The target is the archaeal 50S ribosomal protein L18e.

Target sequence: MTLEHKNERLKELISSLKKQSLEQKTGLWKRIALELERPTRQHRVVNLSKIEHNVKDNDVIIVPGKVLSGGQLTKKVTIYAYQYSKSVADKLNGNVMDIEDAMKKYPNGKNLKIIG

Starting nanobody, numbered sequentially along the chain: QVQLVESGGGLVQAGGSLRLSCAASGRDVYLKYSGWFRQAPGKEREIVGAINELSGKTYYADSVRGRVTISRDYAQNTVYLQMNSLKPEDTAVYYCAASRKFIPRSRFIPERFDYWGQGTQVTVSS

Folding the sequences together gives this model.
């Protein structure tokens, strides 16, 4: 995906997050939008080990940035992220998804935890 | 796993209208794009239009711009293609397609779509 295509997705995601924050009258989506509006080099980068140490079984989390495969994740957790490596998807047997998927499944963002 | 089923195809006179439906089913149907392709005899499958499932933004091929509209019923998990002012050149098998991944506007090509319906025939008589 070229730089122009990456910027296109990011702009649409940010716009959608802000819209959903207003529609659902909740701050979670706006907070994520603000994190993603930061310059790309300032986006959160989170290894699996950081997730492991900050979650409990059955948590649903959102990373407003990139997830990397460093370390181990033994807890049963659902992860949504802006970006994640192929090795993360492989380690989690595909149990990592895009933020857009979280927005559809959890419209008001209740009980979602931001890690990063 | 997502299953897509098209309906609404048939025979229509030139200048007429037709609405195609695409019902999606399957576990956790979280699609990022839905779209319509068509394939005339002897030709390659081509984009008709697509909709971003989250934002509702639409894209239409130049050959059909102004004559078609894509809409979405989230409650019934159905995508519609309304076609107006039909021409004999619109005769084709129409396929609905869906993707779980972001697709740049310049890249609405068959290889970017993960799920496909079986197709429905549209025939526009002169």
């Amino acid at each position: 995906m070229t730089l122009e295509h990456k910027n296109e997705r990011l702009k649409e995601l940010i716009s959608s997050l802000k819209k959903q924050s207003l529609e659902q009258k909740t701050g979670l989506w706006k907070r994520i939008a603000l994190e993603l509006e930061r310059p790309t080099r300032q986006h959160r980068v989170v290894n699996l080990s950081k997730i492991e140490h900050n979650v409990k079984d059955n948590d649903v989390i959102i990373v407003p940035g990139k997830v990397l495969s460093g370390g181990q994740l033994t807890k049963k957790v659902t992860i949504y992220a802006y970006q994640y490596s192929k090795s993360v998807a492989d380690k989690l047997n595909g149990n990592v998804m895009d933020i857009e998927d979280a927005m559809k499944k959890y419209p008001n963002g209740k009980n979602l935890k931001i890690i990063g | 796993q997502v299953q897509l089923v098209e309906s609404g195809g048939g025979l229509v006179q030139a200048g007429g209208s037709l609405r195609l439906s695409c019902a999606a089913s399957g576990r956790d149907v979280y699609l990022k794009y839905s779209g319509w392709f068509r394939q005339a005899p002897g030709k390659e499958r081509e984009i008709v239009g697509a909709i971003n499932e989250l934002s509702g933004k639409t894209y239409y091929a130049d050959s059909v711009r102004g004559r078609v509209t894509i809409s979405r019923d989230y409650a019934q998990n159905t995508v519609y293609l309304q076609m107006n002012s039909l021409k004999p050149e619109d005769t084709a098998v129409y396929y609905c397609a869906a993707s779980r991944k972001f697709i740049p506007r310049s890249r609405f090509i068959p290889e970017r779509f993960d799920y496909w319906g079986q197709g429905t025939q549209v025939t526009v008589s002169s």

All structures and effects here are computed by comparing predicted interfaces, and none is measured.

Would Tyr30Leu, Tyr33Leu and Phe102Met together leave the nanobody binding any differently from the starting design, our initial baseline?

Prediction: Yes, far more weakly. In the baseline, Tyr30 of CDR1 rests against the target's Lys104 and Lys105, while Tyr33 only grazes its Glu12. Phe102 of CDR3 lies against target Met1, Glu8 and Arg9. The candidate has no reliable pose. Losing three aromatic rings may remove too much contact surface, but no single replacement can be blamed.

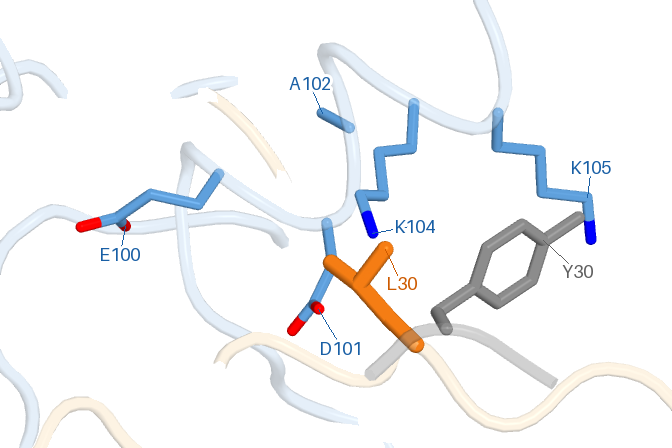
Tyr30Leu laid onto the earlier design's pose near target Lys104 and Lys105, with the old side chain gray, the new one orange and target residues blue. Here and below, any dashes link polar atoms that lie close in one sampled model; the discussion ignores those that don't recur across predictions.

Does the candidate with Tyr30Trp, Leu31Asp and Pro104His show enhanced affinity over the baseline?

Prediction: No, greatly diminished. Besides Tyr30, this alters Leu31, whose backbone hydrogen-bonds to target Lys104, and CDR3's Pro104, which sits against target His5. No convincing complex emerges, and the three effects cannot be separated.

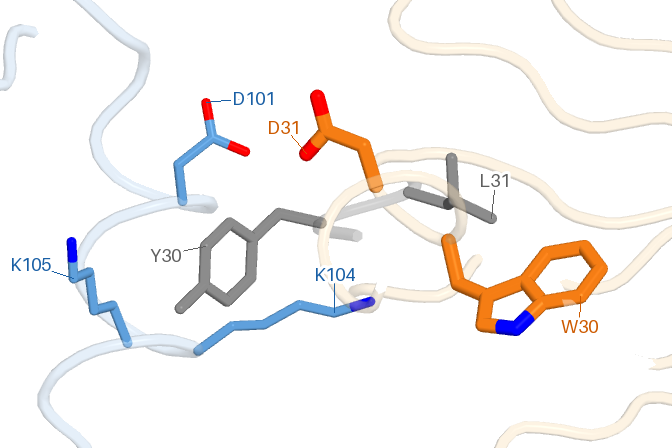
Tyr30Trp and Leu31Asp laid onto the earlier design's pose beside target Asp101, Lys104 and Lys105.

Is binding enhanced by combining Tyr30Phe, Tyr33Val and Phe102Trp?

Prediction: Yes, enhanced. Trp102 keeps the contacts with target Met1, Glu8 and Arg9, adds His5 and Glu12, and hydrogen-bonds to Glu12. Its larger ring and NH donor plausibly suit this helix. Phe30 still touches target Lys104 but not Lys105, and Val33 makes no lasting contact. The gain belongs to the three jointly, and they form the new baseline.

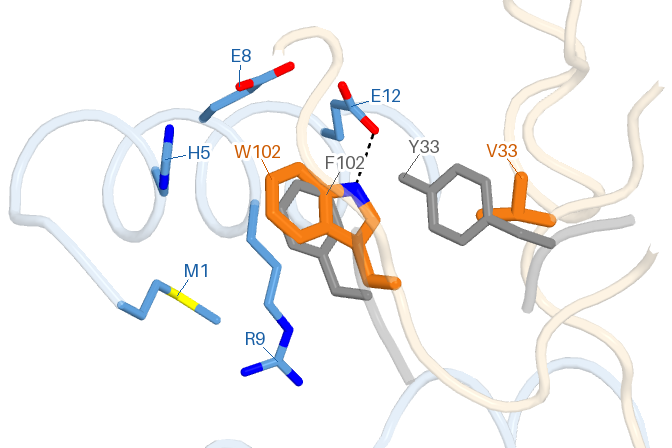
Phe102Trp and Tyr33Val with target Met1, His5, Glu8, Arg9 and Glu12.

Should the Phe30Gln candidate be considered a downgrade from the baseline?

Prediction: Yes, a large downgrade. The ring that lay against target Lys104 gives way to a flexible polar amide, and the nanobody can no longer be placed with confidence. Lysine has a long hydrocarbon stem, which probably favors a nonpolar partner here.

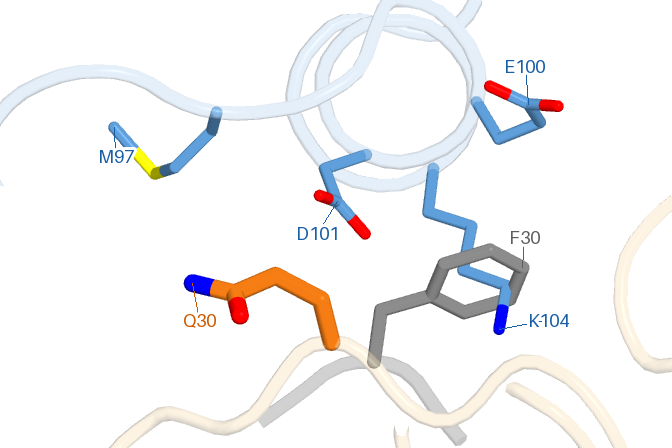
Phe30Gln near target Met97, Glu100, Asp101 and Lys104.

Would Lys32Tyr, Arg105Val and Arg107Asn change how the nanobody binds?

Prediction: Yes, it binds far more weakly. In the baseline, CDR1's Lys32 forms salt bridges with target Asp98 and Asp101. In CDR3, Arg105 holds target Glu8 by a salt bridge and a backbone hydrogen bond, and Arg107 leans on target His5. The candidate lacks a dependable pose. Removing three positive charges from a largely acidic site is a plausible collective cause.

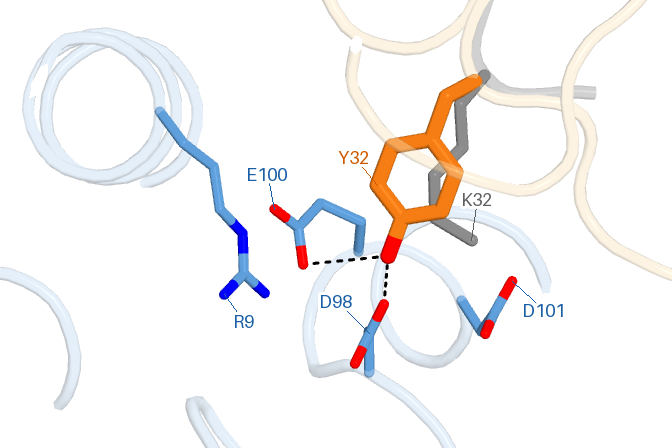
Lys32Tyr near target Arg9, Asp98, Glu100 and Asp101.

Does the candidate with Lys32Pro, Arg105Lys and Arg107Leu show higher affinity than the baseline?

Prediction: No, much lower. Again the pose is unresolved, so keeping a positive charge at binder position 105 is not enough in this combination. Proline cannot form Lys32's salt bridges and may distort CDR1, though its share of the loss is unknown.

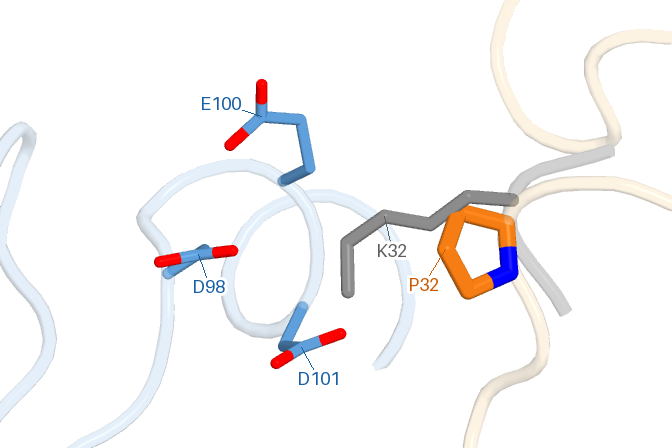
Lys32Pro beside target Asp98, Glu100 and Asp101.

Is binding enhanced by Pro104Gln?

Prediction: No, sharply diminished. This one replacement of the residue against target His5 leaves no trustworthy pose. Proline restricts the backbone, so it may shape CDR3 as well as supply a compact contact.

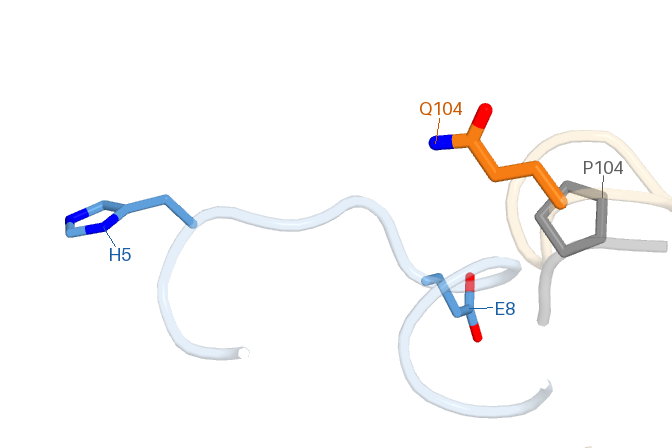
Pro104Gln near target His5 and Glu8.

We would like to know whether Phe30Leu is a downgrade from the baseline.

Prediction: Yes, a downgrade. Leucine keeps the contact with target Lys104 and adds one with Asp101, so the contacts alone do not explain the loss. Taken with the steeper fall for glutamine, it suggests that nonpolar character helps and a flat ring helps more.

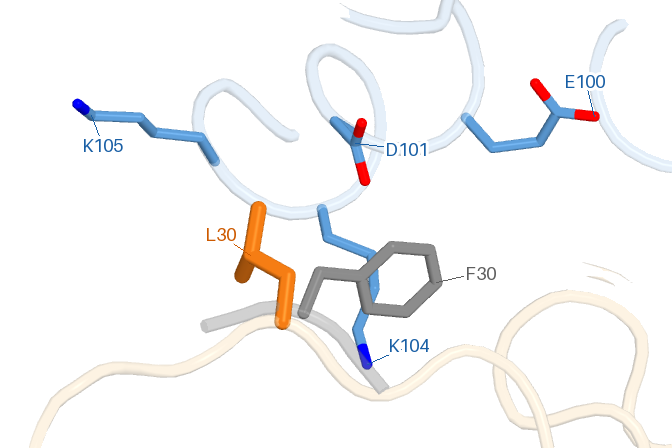
Phe30Leu near target Glu100, Asp101, Lys104 and Lys105.

Would Trp102Tyr leave the nanobody binding any differently?

Prediction: Yes, more weakly. Tyrosine hydrogen-bonds to both Glu8 and Glu12 of the target and still lies against those residues and Arg9, but it loses Met1 and His5. The added hydrogen bond apparently does not make up for tryptophan's broader coverage.

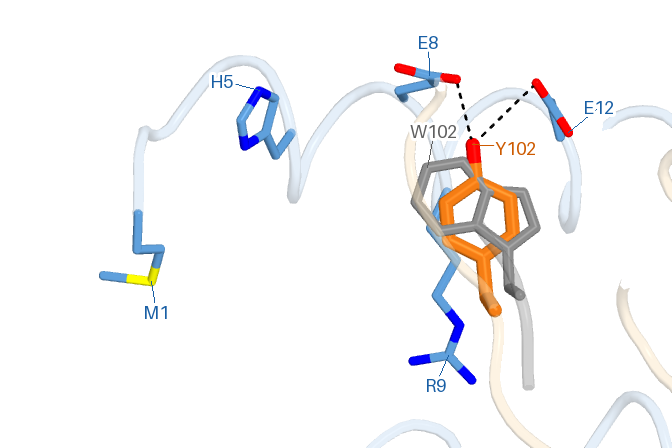
Trp102Tyr with target Met1, His5, Glu8, Arg9 and Glu12.

Does the Pro104Ser candidate show enhanced affinity over the baseline?

Prediction: No, diminished. Serine trades the packing against target His5 for a hydrogen bond to target Glu8. Being small, it may fit more easily than glutamine, but it lacks proline's rigidity and nonpolar surface.

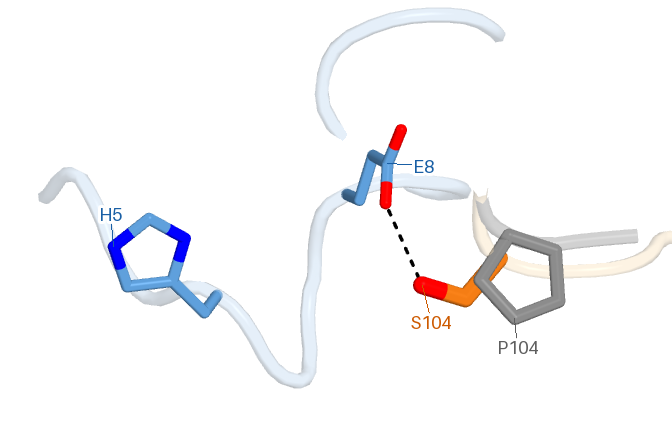
Pro104Ser beside target His5 and Glu8.

Is binding strengthened by Arg107Phe?

Prediction: No, weakened. Phenylalanine still rests on target His5, and the binder's Pro104 now reaches target Met1, but Arg105 loses its backbone hydrogen bond to target Glu8. A slight shift of the loop, or the lost positive charge, could account for the decline.

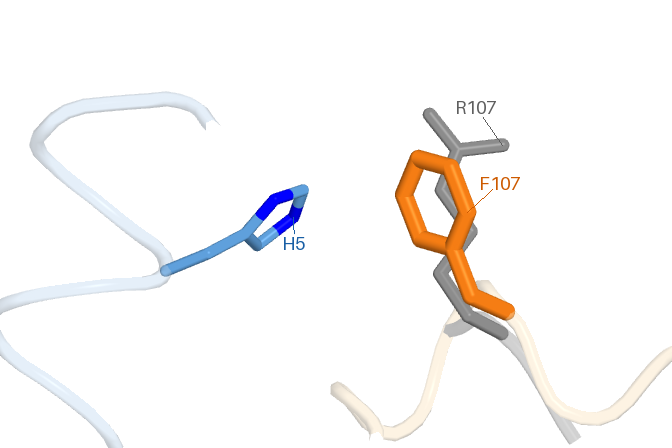
Arg107Phe beside target His5.

Should Pro104Val count as a downgrade from the baseline?

Prediction: Yes, a severe one. Valine is nonpolar and close to proline in size, yet no reliable pose remains. Since glutamine and serine also fare worse, the contact with target His5 probably depends on proline's ring and the loop shape it imposes.

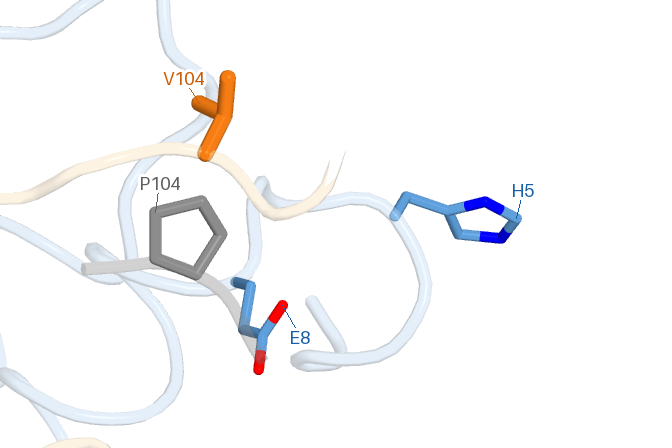
Pro104Val near target His5 and Glu8.

Would Asn52Arg make the nanobody bind any differently from the baseline?

Prediction: Yes, more strongly. Asn52 in CDR2 offers a hydrogen bond to target Glu12. Arginine instead forms salt bridges with both Glu8 and Glu12, a helical turn apart, and lies along Glu12. That charge pairing seems to outweigh Trp102's lost packing against target His5 and Glu12. Arg52 joins the baseline.

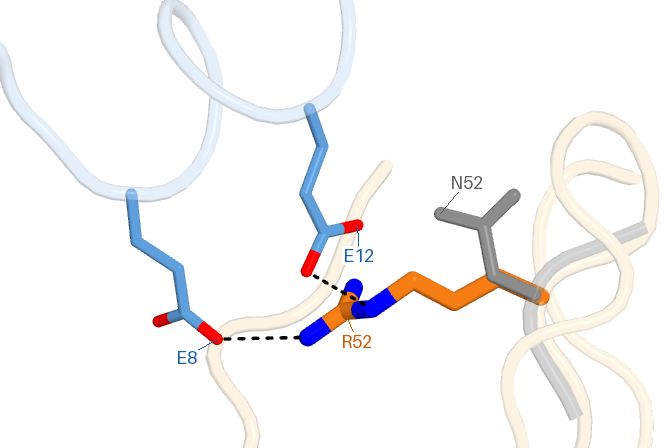
Asn52Arg with target Glu8 and Glu12.

Does the Glu53Gln candidate show greater affinity than the baseline?

Prediction: Yes, greater. Glu53 of CDR2 only brushes target Lys104, and glutamine has no persistent contact, so the benefit looks indirect. The binder's Lys32 gains a contact with target Glu100, and framework Tyr74 settles against target Lys104 with a backbone hydrogen bond. Shedding a negative charge may let the nanobody sit better on this acidic surface. Gln53 is carried forward.

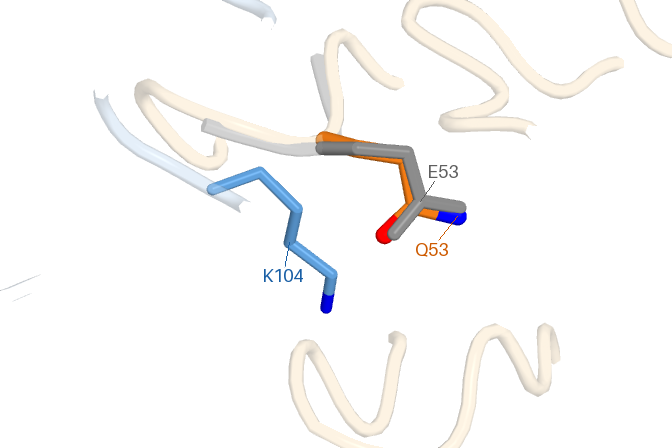
Glu53Gln near target Lys104.

Is binding enhanced by Phe30Tyr, Pro104Ala and Ser106Asn together?

Prediction: No, diminished. Tyr30 adds target Asp101 to Phe30's current partners, Glu100 and Lys104. Ala104 still touches target His5, and the binder's Arg105 gains a salt bridge to target Glu4. However, Asn106 loses the hydrogen bond that CDR3's Ser106 makes to His5. That loss or the missing proline could be responsible, but neither is isolated here.

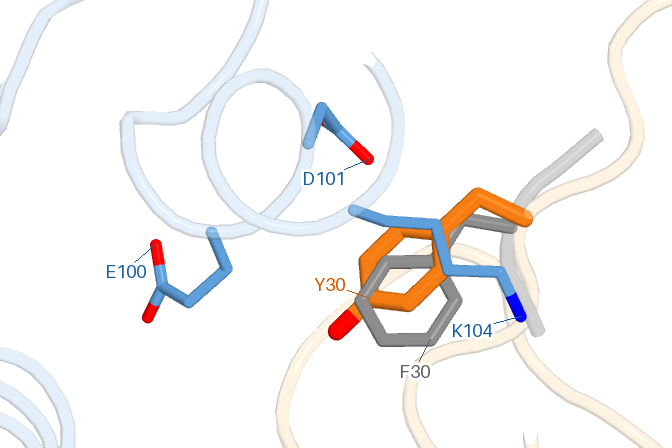
Phe30Tyr with target Glu100, Asp101 and Lys104.

We would like to know whether Ser55Asp should be considered a downgrade.

Prediction: Yes, a downgrade. Ser55 in CDR2 touches target Glu12 and hydrogen-bonds to it. Aspartate stays in contact but puts one negative charge beside another, which probably causes repulsion. The binder's Arg52 also stops packing against Glu12, and Arg107 loses target His5.

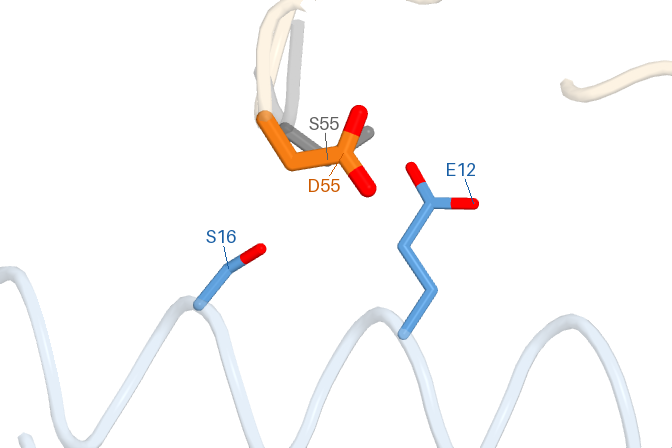
Ser55Asp near target Glu12 and Ser16.

The best design overall carries Tyr30Phe, Tyr33Val, Asn52Arg, Glu53Gln and Phe102Trp. It has a confidently modelled interface and is predicted to bind far better than the starting nanobody.

Final sequence: QVQLVESGGGLVQAGGSLRLSCAASGRDVFLKVSGWFRQAPGKEREIVGAIRQLSGKTYYADSVRGRVTISRDYAQNTVYLQMNSLKPEDTAVYYCAASRKWIPRSRFIPERFDYWGQGTQVTVSS

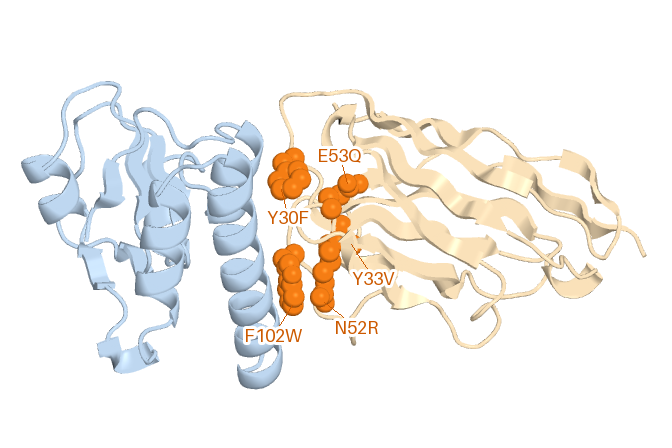
The whole final complex, with the target pale blue, the binder pale orange and side chains that differ from the start as orange spheres.

The predictions favor a binder that meets this target's acidic residues with positive charges and hydrogen-bond donors. Along the target's first helix, that means arginine at binder position 52 for Glu8 and Glu12, serine at 55 for Glu12, and tryptophan at 102 to cover Glu8 and Arg9 while bonding to Glu12. Target His5 is best served by the binder's Pro104, Ser106 and Arg107.

On the neighboring patch, the favored design pairs Lys32 with target Asp98 and Asp101, and Lys101 with target Asp98 and Tyr84. Phe30 supplies a ring against target Glu100 and Lys104, Tyr74 also meets Lys104, and Leu54 lies against target Ser16, Glu100 and Met103. Of these, Leu54, Tyr74 and Lys101 are never varied, so only their modelled contacts support them.

The predictions weigh against acidic side chains at binder positions 53 and 55, leucine or glutamine at 30, a smaller ring at 102, replacing Pro104, and stripping positive charge from the contacting loops. A new hydrogen bond does not appear to repay the loss of a well-fitted ring.